# Editing a nanobody against a Sphingobacterium HPt domain-containing protein

Target, an HPt domain-containing protein from Sphingobacterium: MIYQIIKPEIIQSAMMNNVEMIKQFLELYLLHTPLDFEKLTQAVSKKNKVDIAHYAHHIKPTMEYIGASEMRINFQELETLAKSDVLVEELEDTFTTIGKQFDLLMTELQSYLESLP

Starting nanobody (VHH): QVQLVESGGGLVQAGGSLRLSCAASGRTFSIFLMGWFRQAPGKEREIVGAIYGPSGITYYADSVRGRVTISRDYAQNTVYLQMNSLKPEDTAVYYCAAGKKADYGRELREVAYEYWGQGTQVTVSS

This is the structural model for those sequences.
């Protein structure tokens, strides 16, 4: 399979190529990470820059675990913008890009999980 | 397996408002697209709008734009359709539907949706 966002080789290396560990990691990620992202979505809706920065910061390292390097950069940009003087309206394009990437990421992780023996 | 159950339908006067709910159960962590459809008597089923999760990005059919709002509680696996300024033409059975893929660009097409509810009747009187 060819994935645009995740890098299975990074996931495999982190789990010592143990399929059962990989499945468990993917199941936990699929269960919990979207909930954290929804909190970020709500923070943007409420125009709460402190919470935007907090949840962007919190989610950012999880992108490393799955090899999503571009998304990590985009979360860093969002965190940086949220900590600056810009209005929330000025970070909405960055958030929309991240949101579309995140929804596609979840689709890819589900497909990867389904592909495992 | 995912099951979808709509609720909140009923009779309402023209100009009124109604909020529909759709509760998803089963293997819901694999659902990244949810949509509302409707079918009036003697008509083909048509899209009302869709929402992606957890991003919350929404799309609406032109015929209802400005009068409806779709929202989603991703943690509770529930999607809502708020309808305002209702017209007799909005009388229909309303269906909740769900798709497993966040395939942006296809959200307004029935082929994107794999799971369907049984529908809830909305009747708007003059």
């Amino acid at each position: 399979m060819i994935y645009q966002i995740i890098k299975p080789e990074i996931i495999q290396s982190a789990m010592m190529n143990n399929v059962e560990m990989i499945k468990q990691f993917l199941e936990l990620y699929l269960l919990h990470t979207p909930l954290d992202f929804e909190k970020l979505t709500q923070a943007v809706s409420k125009k709460n820059k402190v919470d935007i920065a907090h949840y962007a910061h919190h989610i950012k390292p999880t992108m490393e675990y799955i090899g999503a390097s571009e998304m990590r950069i985009n979360f860093q940009e969002l965190e940086t913008l949220a900590k600056s003087d810009v209005l929330v309206e000025e970070l909405e394009d960055t958030f929309t890009t991240i949101g579309k990437q995140f929804d596609l990421l979840m689709t890819e992780l589900q497909s990867y999980l389904e592909s495992l023996p | 397996q995912v099951q979808l159950v709509e609720s909140g339908g009923g009779l309402v006067q023209a100009g009124g408002s109604l909020r529909l709910s759709c509760a998803a159960s089963g293997r819901t962590f694999s659902i990244f697209l949810m949509g509302w459809f409707r079918q009036a008597p003697g008509k083909e089923r048509e899209i009302v709008g869709a929402i992606y999760g957890p991003s919350g990005i929404t799309y609406y059919a032109d015929s209802v734009r400005g009068r409806v709002t779709i929202s989603r509680d991703y943690a509770q696996n529930t999607v809502y359709l708020q309808m305002n300024s209702l017209k007799p033409e909005d009388t229909a059975v309303y269906y909740c539907a769900a798709g497993k893929k966040a395939d942006y660009g296809r959200e307004l097409r029935e082929v994107a949706y794999e799971y369907w509810g049984q529908g809830t009747q909305v009747t708007v009187s003059s």

The site lies on two helical stretches of the target. One, from L30 to E38, is mostly hydrophobic. The other, from T96 to E114, mixes hydrophobic F102 and M106 with polar residues such as K100, D103 and T107. All three nanobody CDRs make contact, along with some framework.

Everything here is computational: a prediction, not an assay, supplies each structure and decides each outcome. Every step edits the binder, starting from the best design so far. Numbering is sequential along each chain, with no antibody scheme.

## The loops around target D103, T107 and Q110

Step 1 is F32S in CDR1, where the phenylalanine rests against target M106 and T107. With this edit, the binder is predicted to outbind the starting design. The serine hydrogen bonds to target T107, and the backbone of binder F29 gains a hydrogen bond to target Q110. A small polar side chain probably lets the loop sit better than a bulky ring does. F32S is carried forward.

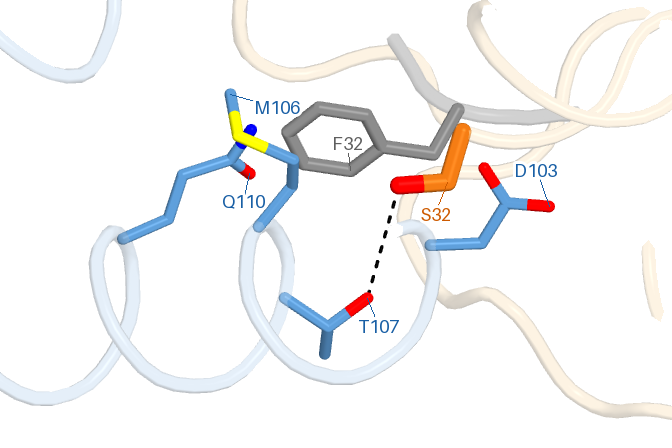
F32S beside target D103, M106, T107 and Q110, with the old side chain gray, the new one orange and target residues blue. Only one of the repeated predictions is pictured each time, with dashes for its possible hydrogen bonds; the text goes by what most predictions agree on, which may be fewer bonds.

Step 2 is Y52G/A102P. In CDR2, Y52 only grazes target D103; in CDR3, A102 lies against D103 and hydrogen bonds to target T107 through its backbone. According to the prediction, the pair makes the binder far worse at holding the target, and no reliable pose emerges. Proline restricts the backbone and has no amide hydrogen, while glycine removes a whole ring. Either could disturb the loops, and both are dropped.

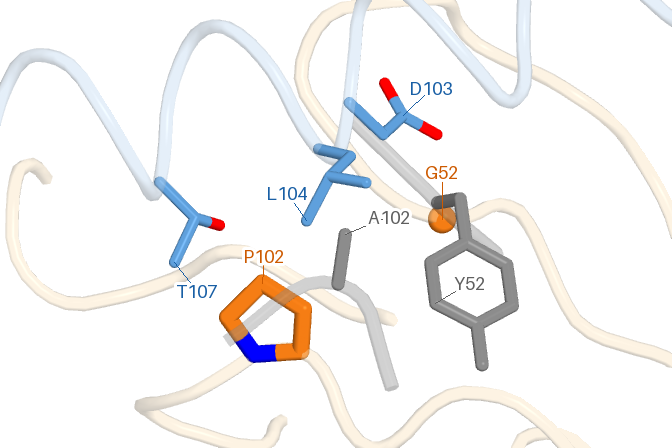
Y52G/A102P near target D103, L104 and T107.

Step 3, F29S/G56N, changes a CDR1 ring that touches target L30 and backbone-bonds to target Q110, plus a CDR2 glycine at the fringe of target T41. The affinity forecast is a steep decline, with no trustworthy placement on the target. Lost hydrophobic cover for L30 is one plausible cause, and a turn that needs glycine is another. Neither edit stays.

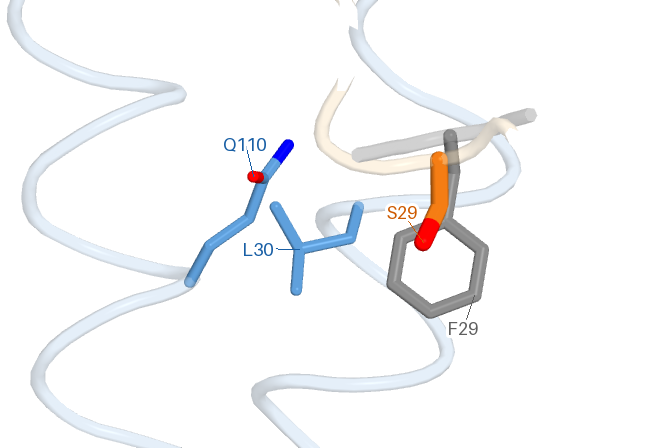
F29S laid onto the earlier design's pose, with target L30 and Q110.

Step 4 is S30L/Y104I. S30 in CDR1 now just brushes target Q110, while Y104 in CDR3 lies against target K100 and D103 and hydrogen bonds to the latter. With both edits, the binder is expected to fall far short of the best design so far, and its pose is uncertain. Isoleucine cannot supply that hydrogen bond, though the leucine may contribute too. The pair is discarded.

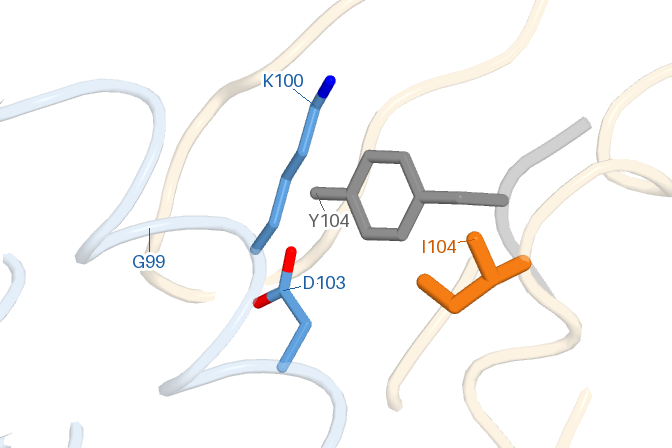
Y104I beside target G99, K100 and D103.

Step 5 tries S30D alone, at that same light contact with target Q110. The prediction has the binder holding the target much less well, without a dependable pose, so serine stays. Such a faint contact hardly explains the drop. The new negative charge might be repelled by target E114, or the loop's shape might depend on serine.

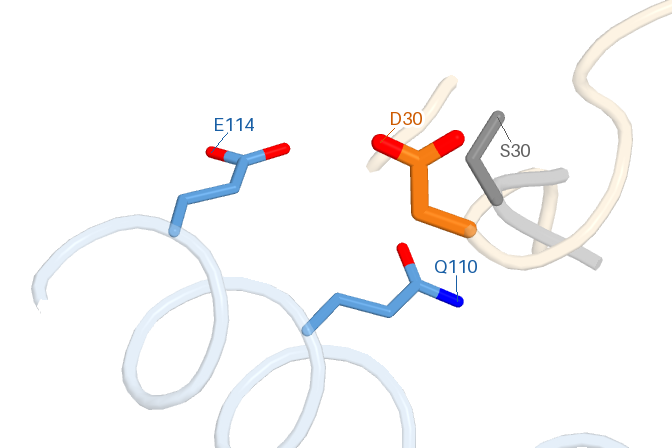
S30D laid onto the earlier design's pose, with target Q110 and E114.

Step 6 is S55A in CDR2. This serine sits against target G99 and hydrogen bonds to target D103. Predicted affinity falls sharply, no convincing complex forms, and the edit is rejected. Since alanine removes only the hydroxyl, this is good evidence that the group matters, most likely as a donor to the D103 carboxylate.

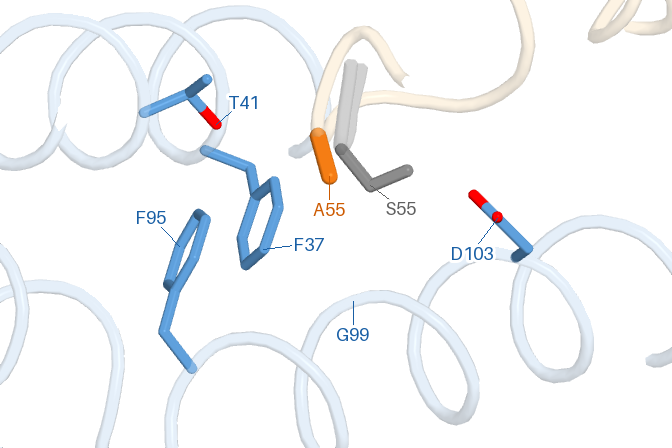
S55A among target F37, T41, F95, G99 and D103.

Step 7, A102H/Y104G, changes two CDR3 residues that touch target D103: the alanine whose backbone bonds to target T107, and the tyrosine that also reaches target K100. Carrying these, the binder is predicted to badly underperform the best design so far, and it has no settled pose. Histidine may crowd a close approach, while glycine gives up the tyrosine's packing and hydrogen bond. Both are set aside.

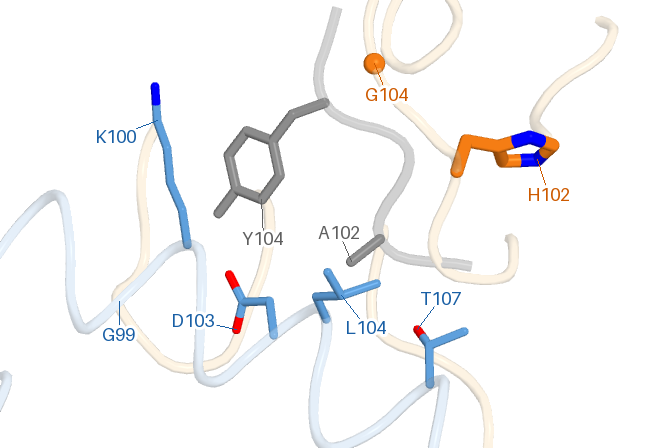
A102H/Y104G laid onto the earlier design's pose, with target G99, K100, D103, L104 and T107.

## CDR2 and CDR3 along the target helices

Step 8 is I57W, at a CDR2 residue that leans on target K100. According to the prediction, this leaves the binder far worse at gripping the target, with its position unresolved. Tryptophan can pack well on a lysine, but here the ring is probably too large for the space. Isoleucine stays.

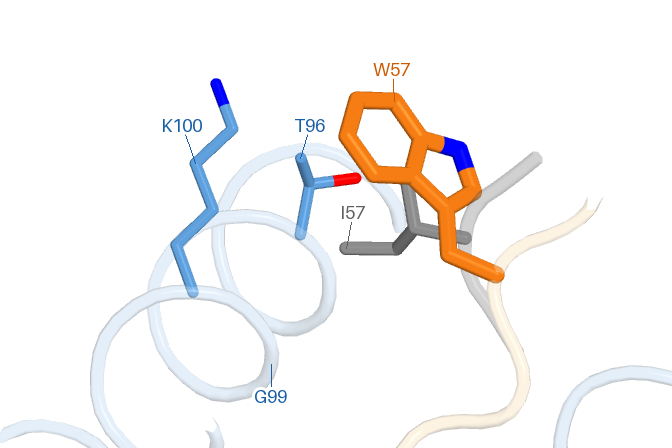
I57W near target T96, G99 and K100.

Step 9 is P54V/K100R. P54 in CDR2 touches target P34, F37, E38 and F102, with a backbone hydrogen bond to target T41. The binder's own K100, in CDR3, makes only glancing contact with target T107, Q110 and E114. Computed affinity improves on the best design so far, and both edits are kept.

V54 packs against target F37 and F102, and its backbone now bonds to target D103, plausibly using the amide hydrogen that proline lacks. R100 forms a salt bridge with target E114, and binder Y52 settles against D103. In the framework, R72 pairs with target E38, D73 no longer sits close to that like charge, and Y74 and A75 lose their backbone bonds to it. With so much shifting, neither edit can claim the gain alone.

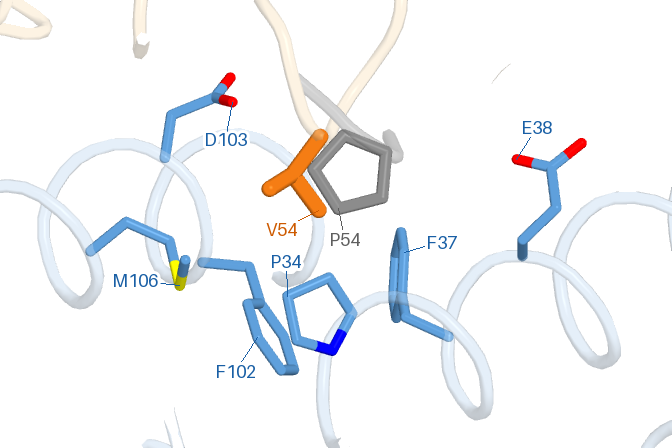
P54V among target P34, F37, E38, F102, D103 and M106.

Step 10, Y52H/K101L, replaces the tyrosine now resting on target D103 and a CDR3 lysine that lies against target T107. With this pair, the binder is expected to trail the best design so far by a wide margin, and no credible pose is found. A smaller ring at 52 may pack less well, and leucine removes a positive charge near an acidic surface. Neither is retained.

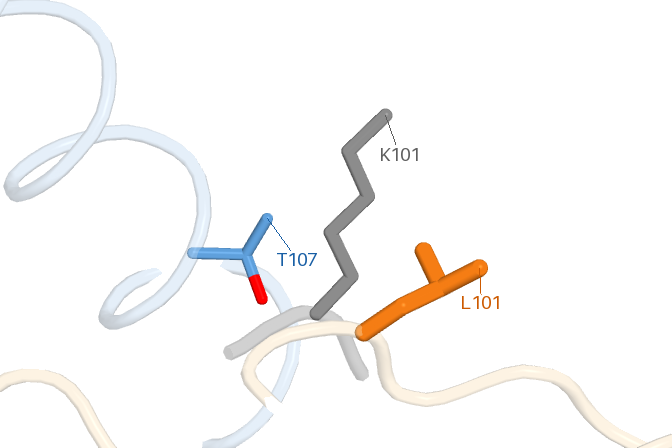
K101L laid onto the earlier design's pose, with target T107.

## CDR1 and CDR2 at the hydrophobic surfaces

Step 11 is F29W/S32T. F29 contacts target L30, while S32 by now only skims target D103, M106 and T107. The prediction makes the binder better at holding the target, so both edits go forward. W29 spreads across target L30, L31, Q110 and L113, and T32 packs against target M106, although binder S30 loosens on Q110. The larger ring seems to bridge the two helical stretches, and threonine adds a methyl while staying small and polar. Their separate shares are unknown.

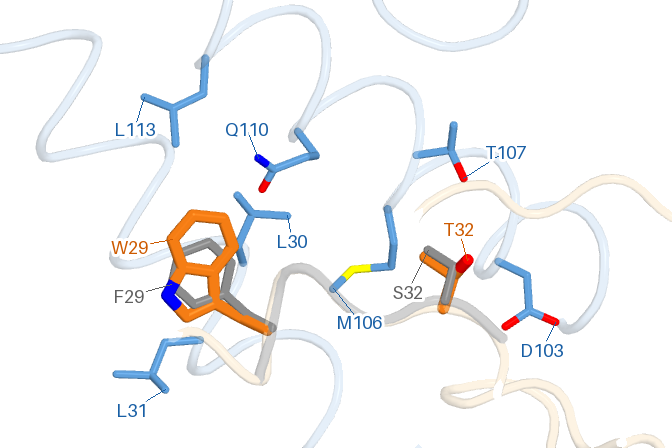
F29W/S32T with target L30, L31, D103, M106, T107, Q110 and L113.

Step 12 is V54S/Y104R. At this point V54 nestles among target P34, F37, F102 and M106 and backbone-bonds to target D103, while Y104 still touches target K100 and bonds to D103. The affinity forecast is a large decline, with no clear binding pose. Serine is probably a poor match for that hydrophobic patch, and arginine, though it could pair with D103, would also sit near the positive target K100. Both are dropped.

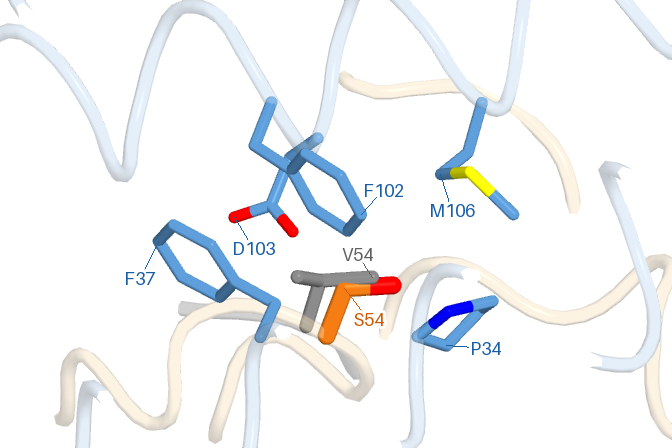
V54S among target P34, F37, F102, D103 and M106.

Step 13, W29F/S30G, changes the tryptophan spanning target L30, L31, Q110 and L113 and the serine at the edge of Q110. With these edits, the binder is predicted to do far worse than the best design so far, and they are not kept. F29 holds the other contacts but loses target L31, G30 still grazes Q110, and binder R100 gains a backbone bond to target T107. These small differences hardly account for the drop; a more flexible loop may contribute.

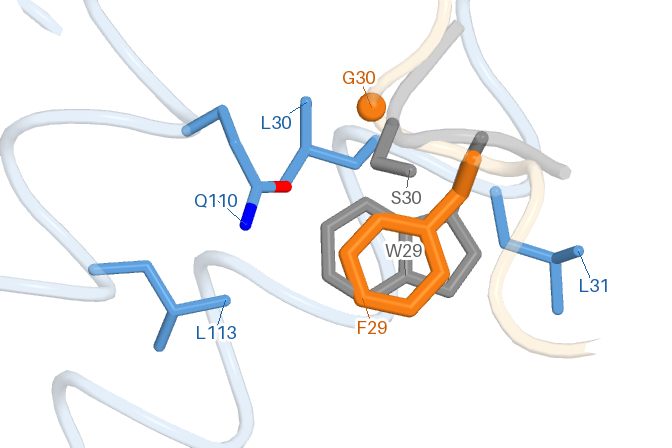
W29F/S30G beside target L30, L31, Q110 and L113.

## CDR2 and CDR3 at the charged residues

Step 14 is I57Q/A102Y. I57 rests on target K100, and A102 fits against target D103 and L104 with its backbone bonded to target T107. According to the prediction, the binder's hold becomes much weaker, and it cannot be placed reliably. Tyrosine probably overfills the alanine's space, and glutamine may pack less well on the lysine. The pair is rejected.

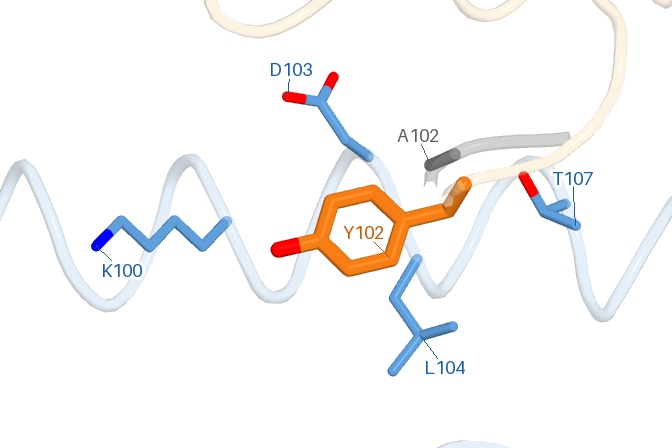
A102Y near target K100, D103, L104 and T107.

Step 15, Y52W/R100G, alters the ring on target D103 and the arginine paired with target E114. Predicted affinity drops steeply, and neither edit is carried on. W52 still packs against D103, but G100 only brushes target T107 and Q110. Binder K101 takes over the E114 salt bridge and gives up its packing on T107, while binder A102 loses its packing on D103. The replacement bridge apparently comes at a cost to the fit of CDR3, though the tryptophan could also be responsible.

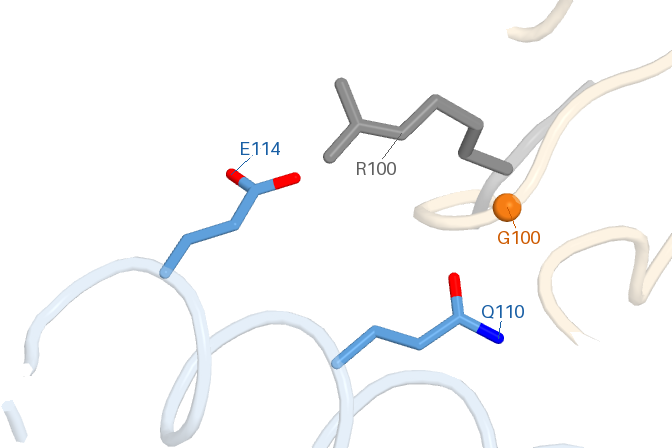
R100G beside target Q110 and E114.

Step 16 is Y59R/R100Q, changing a CDR2 tyrosine that just reaches target K100 and, again, the partner of target E114. With both included, the binder is expected to rank well below the best design so far. R59 finds no stable contact, Q100 merely skims target T107, Q110 and E114, and framework Y74 gains packing on target E38. Losing the salt bridge is a likely cause, though R59 may also be repelled by the target lysine. Both are discarded.

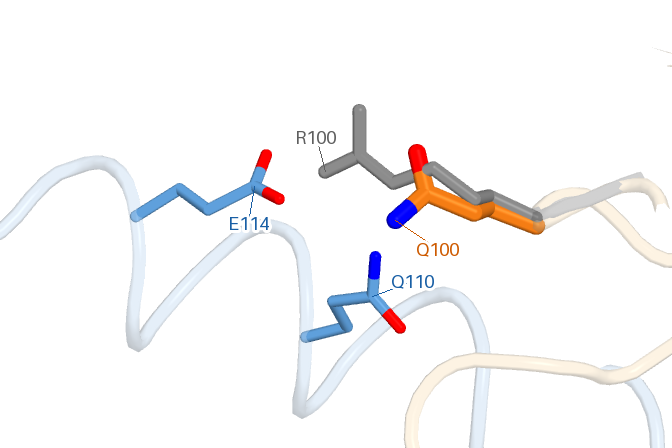
R100Q beside target Q110 and E114.

Step 17 is S55Y/Y59F. S55 lies against target G99 and bonds to target D103 through both backbone and side chain, while Y59 has only a marginal contact with target K100. The prediction shows a far poorer hold and no definite pose, so the pair is dropped. Tyrosine has a hydroxyl, but on a ring that probably cannot fit so close to the helix. The effect of Y59F cannot be separated out.

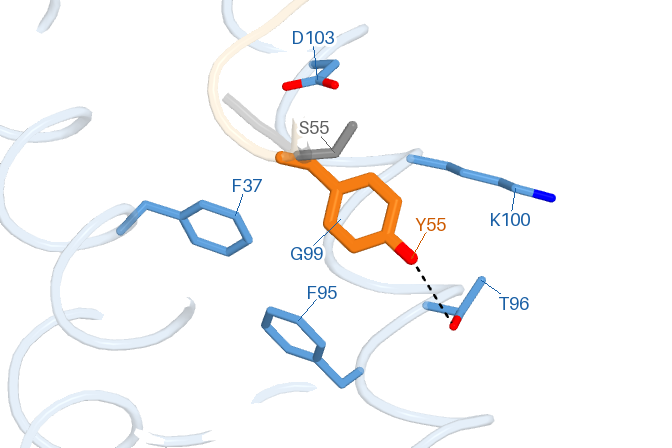
S55Y among target F37, F95, T96, G99, K100 and D103.

Step 18 is Y52F/A102T. Both old residues touch target D103, and A102 also meets target L104 and backbone-bonds to target T107. Computed affinity declines sharply, and the edits are not kept. Yet F52 still packs on D103, and T102 keeps the alanine's contacts while adding hydrogen bonds to T107 and the D103 backbone. Only the packing of binder T32 on target M106 is lost, so the contacts do not readily explain this result.

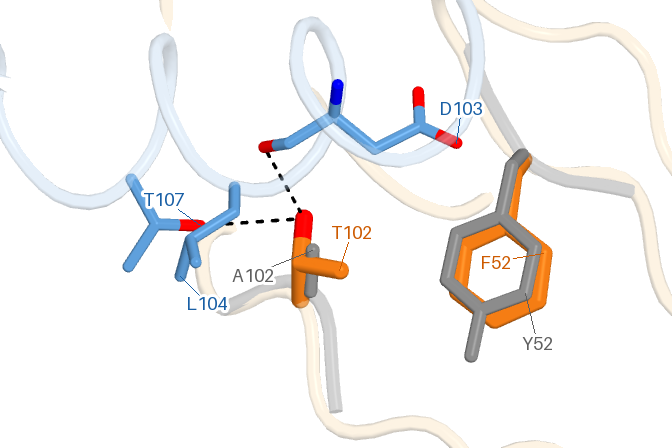
Y52F/A102T near target D103, L104 and T107.

## The whole interface

The best design overall comes from step 11 and differs from the start by F29W/F32T/P54V/K100R. It is predicted to bind far better than the starting nanobody, with a confidently modelled interface.

Final nanobody: QVQLVESGGGLVQAGGSLRLSCAASGRTWSITLMGWFRQAPGKEREIVGAIYGVSGITYYADSVRGRVTISRDYAQNTVYLQMNSLKPEDTAVYYCAAGRKADYGRELREVAYEYWGQGTQVTVSS

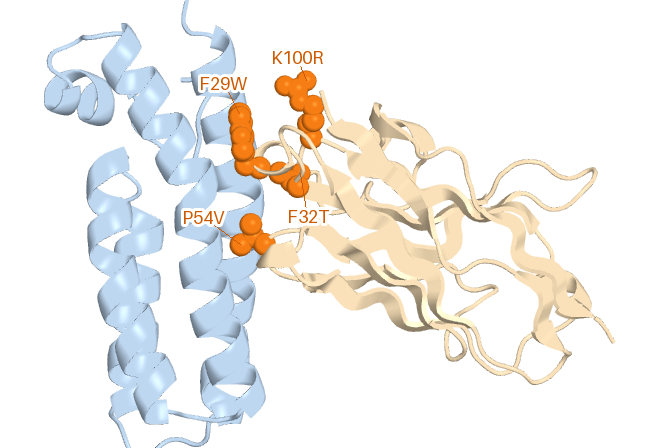
The whole final complex, with the target pale blue, the binder pale orange and side chains that differ from the start as orange spheres.

The predictions favor hydrophobic cover in two places: a large aromatic at binder position 29 over target L30, L31 and L113, and a compact valine at 54 against target P34, F37, F102 and M106. Position 32 does better with a small serine or threonine than with phenylalanine.

Between those patches and the rest of CDR3, target D103 is the polar hub. It takes hydrogen bonds from binder S55, Y104 and the V54 backbone, with Y52 and A102 packed alongside. At the edges, the favored design pairs arginines at 100 and 72 with target E114 and E38.

The predictions argue most directly against removing the hydroxyl at binder position 55, putting tryptophan at 57, or placing aspartate at 30. They also favor keeping alanine at 102, tyrosine at 52 and 104, and a positive charge at 100, although those positions were only ever edited in pairs.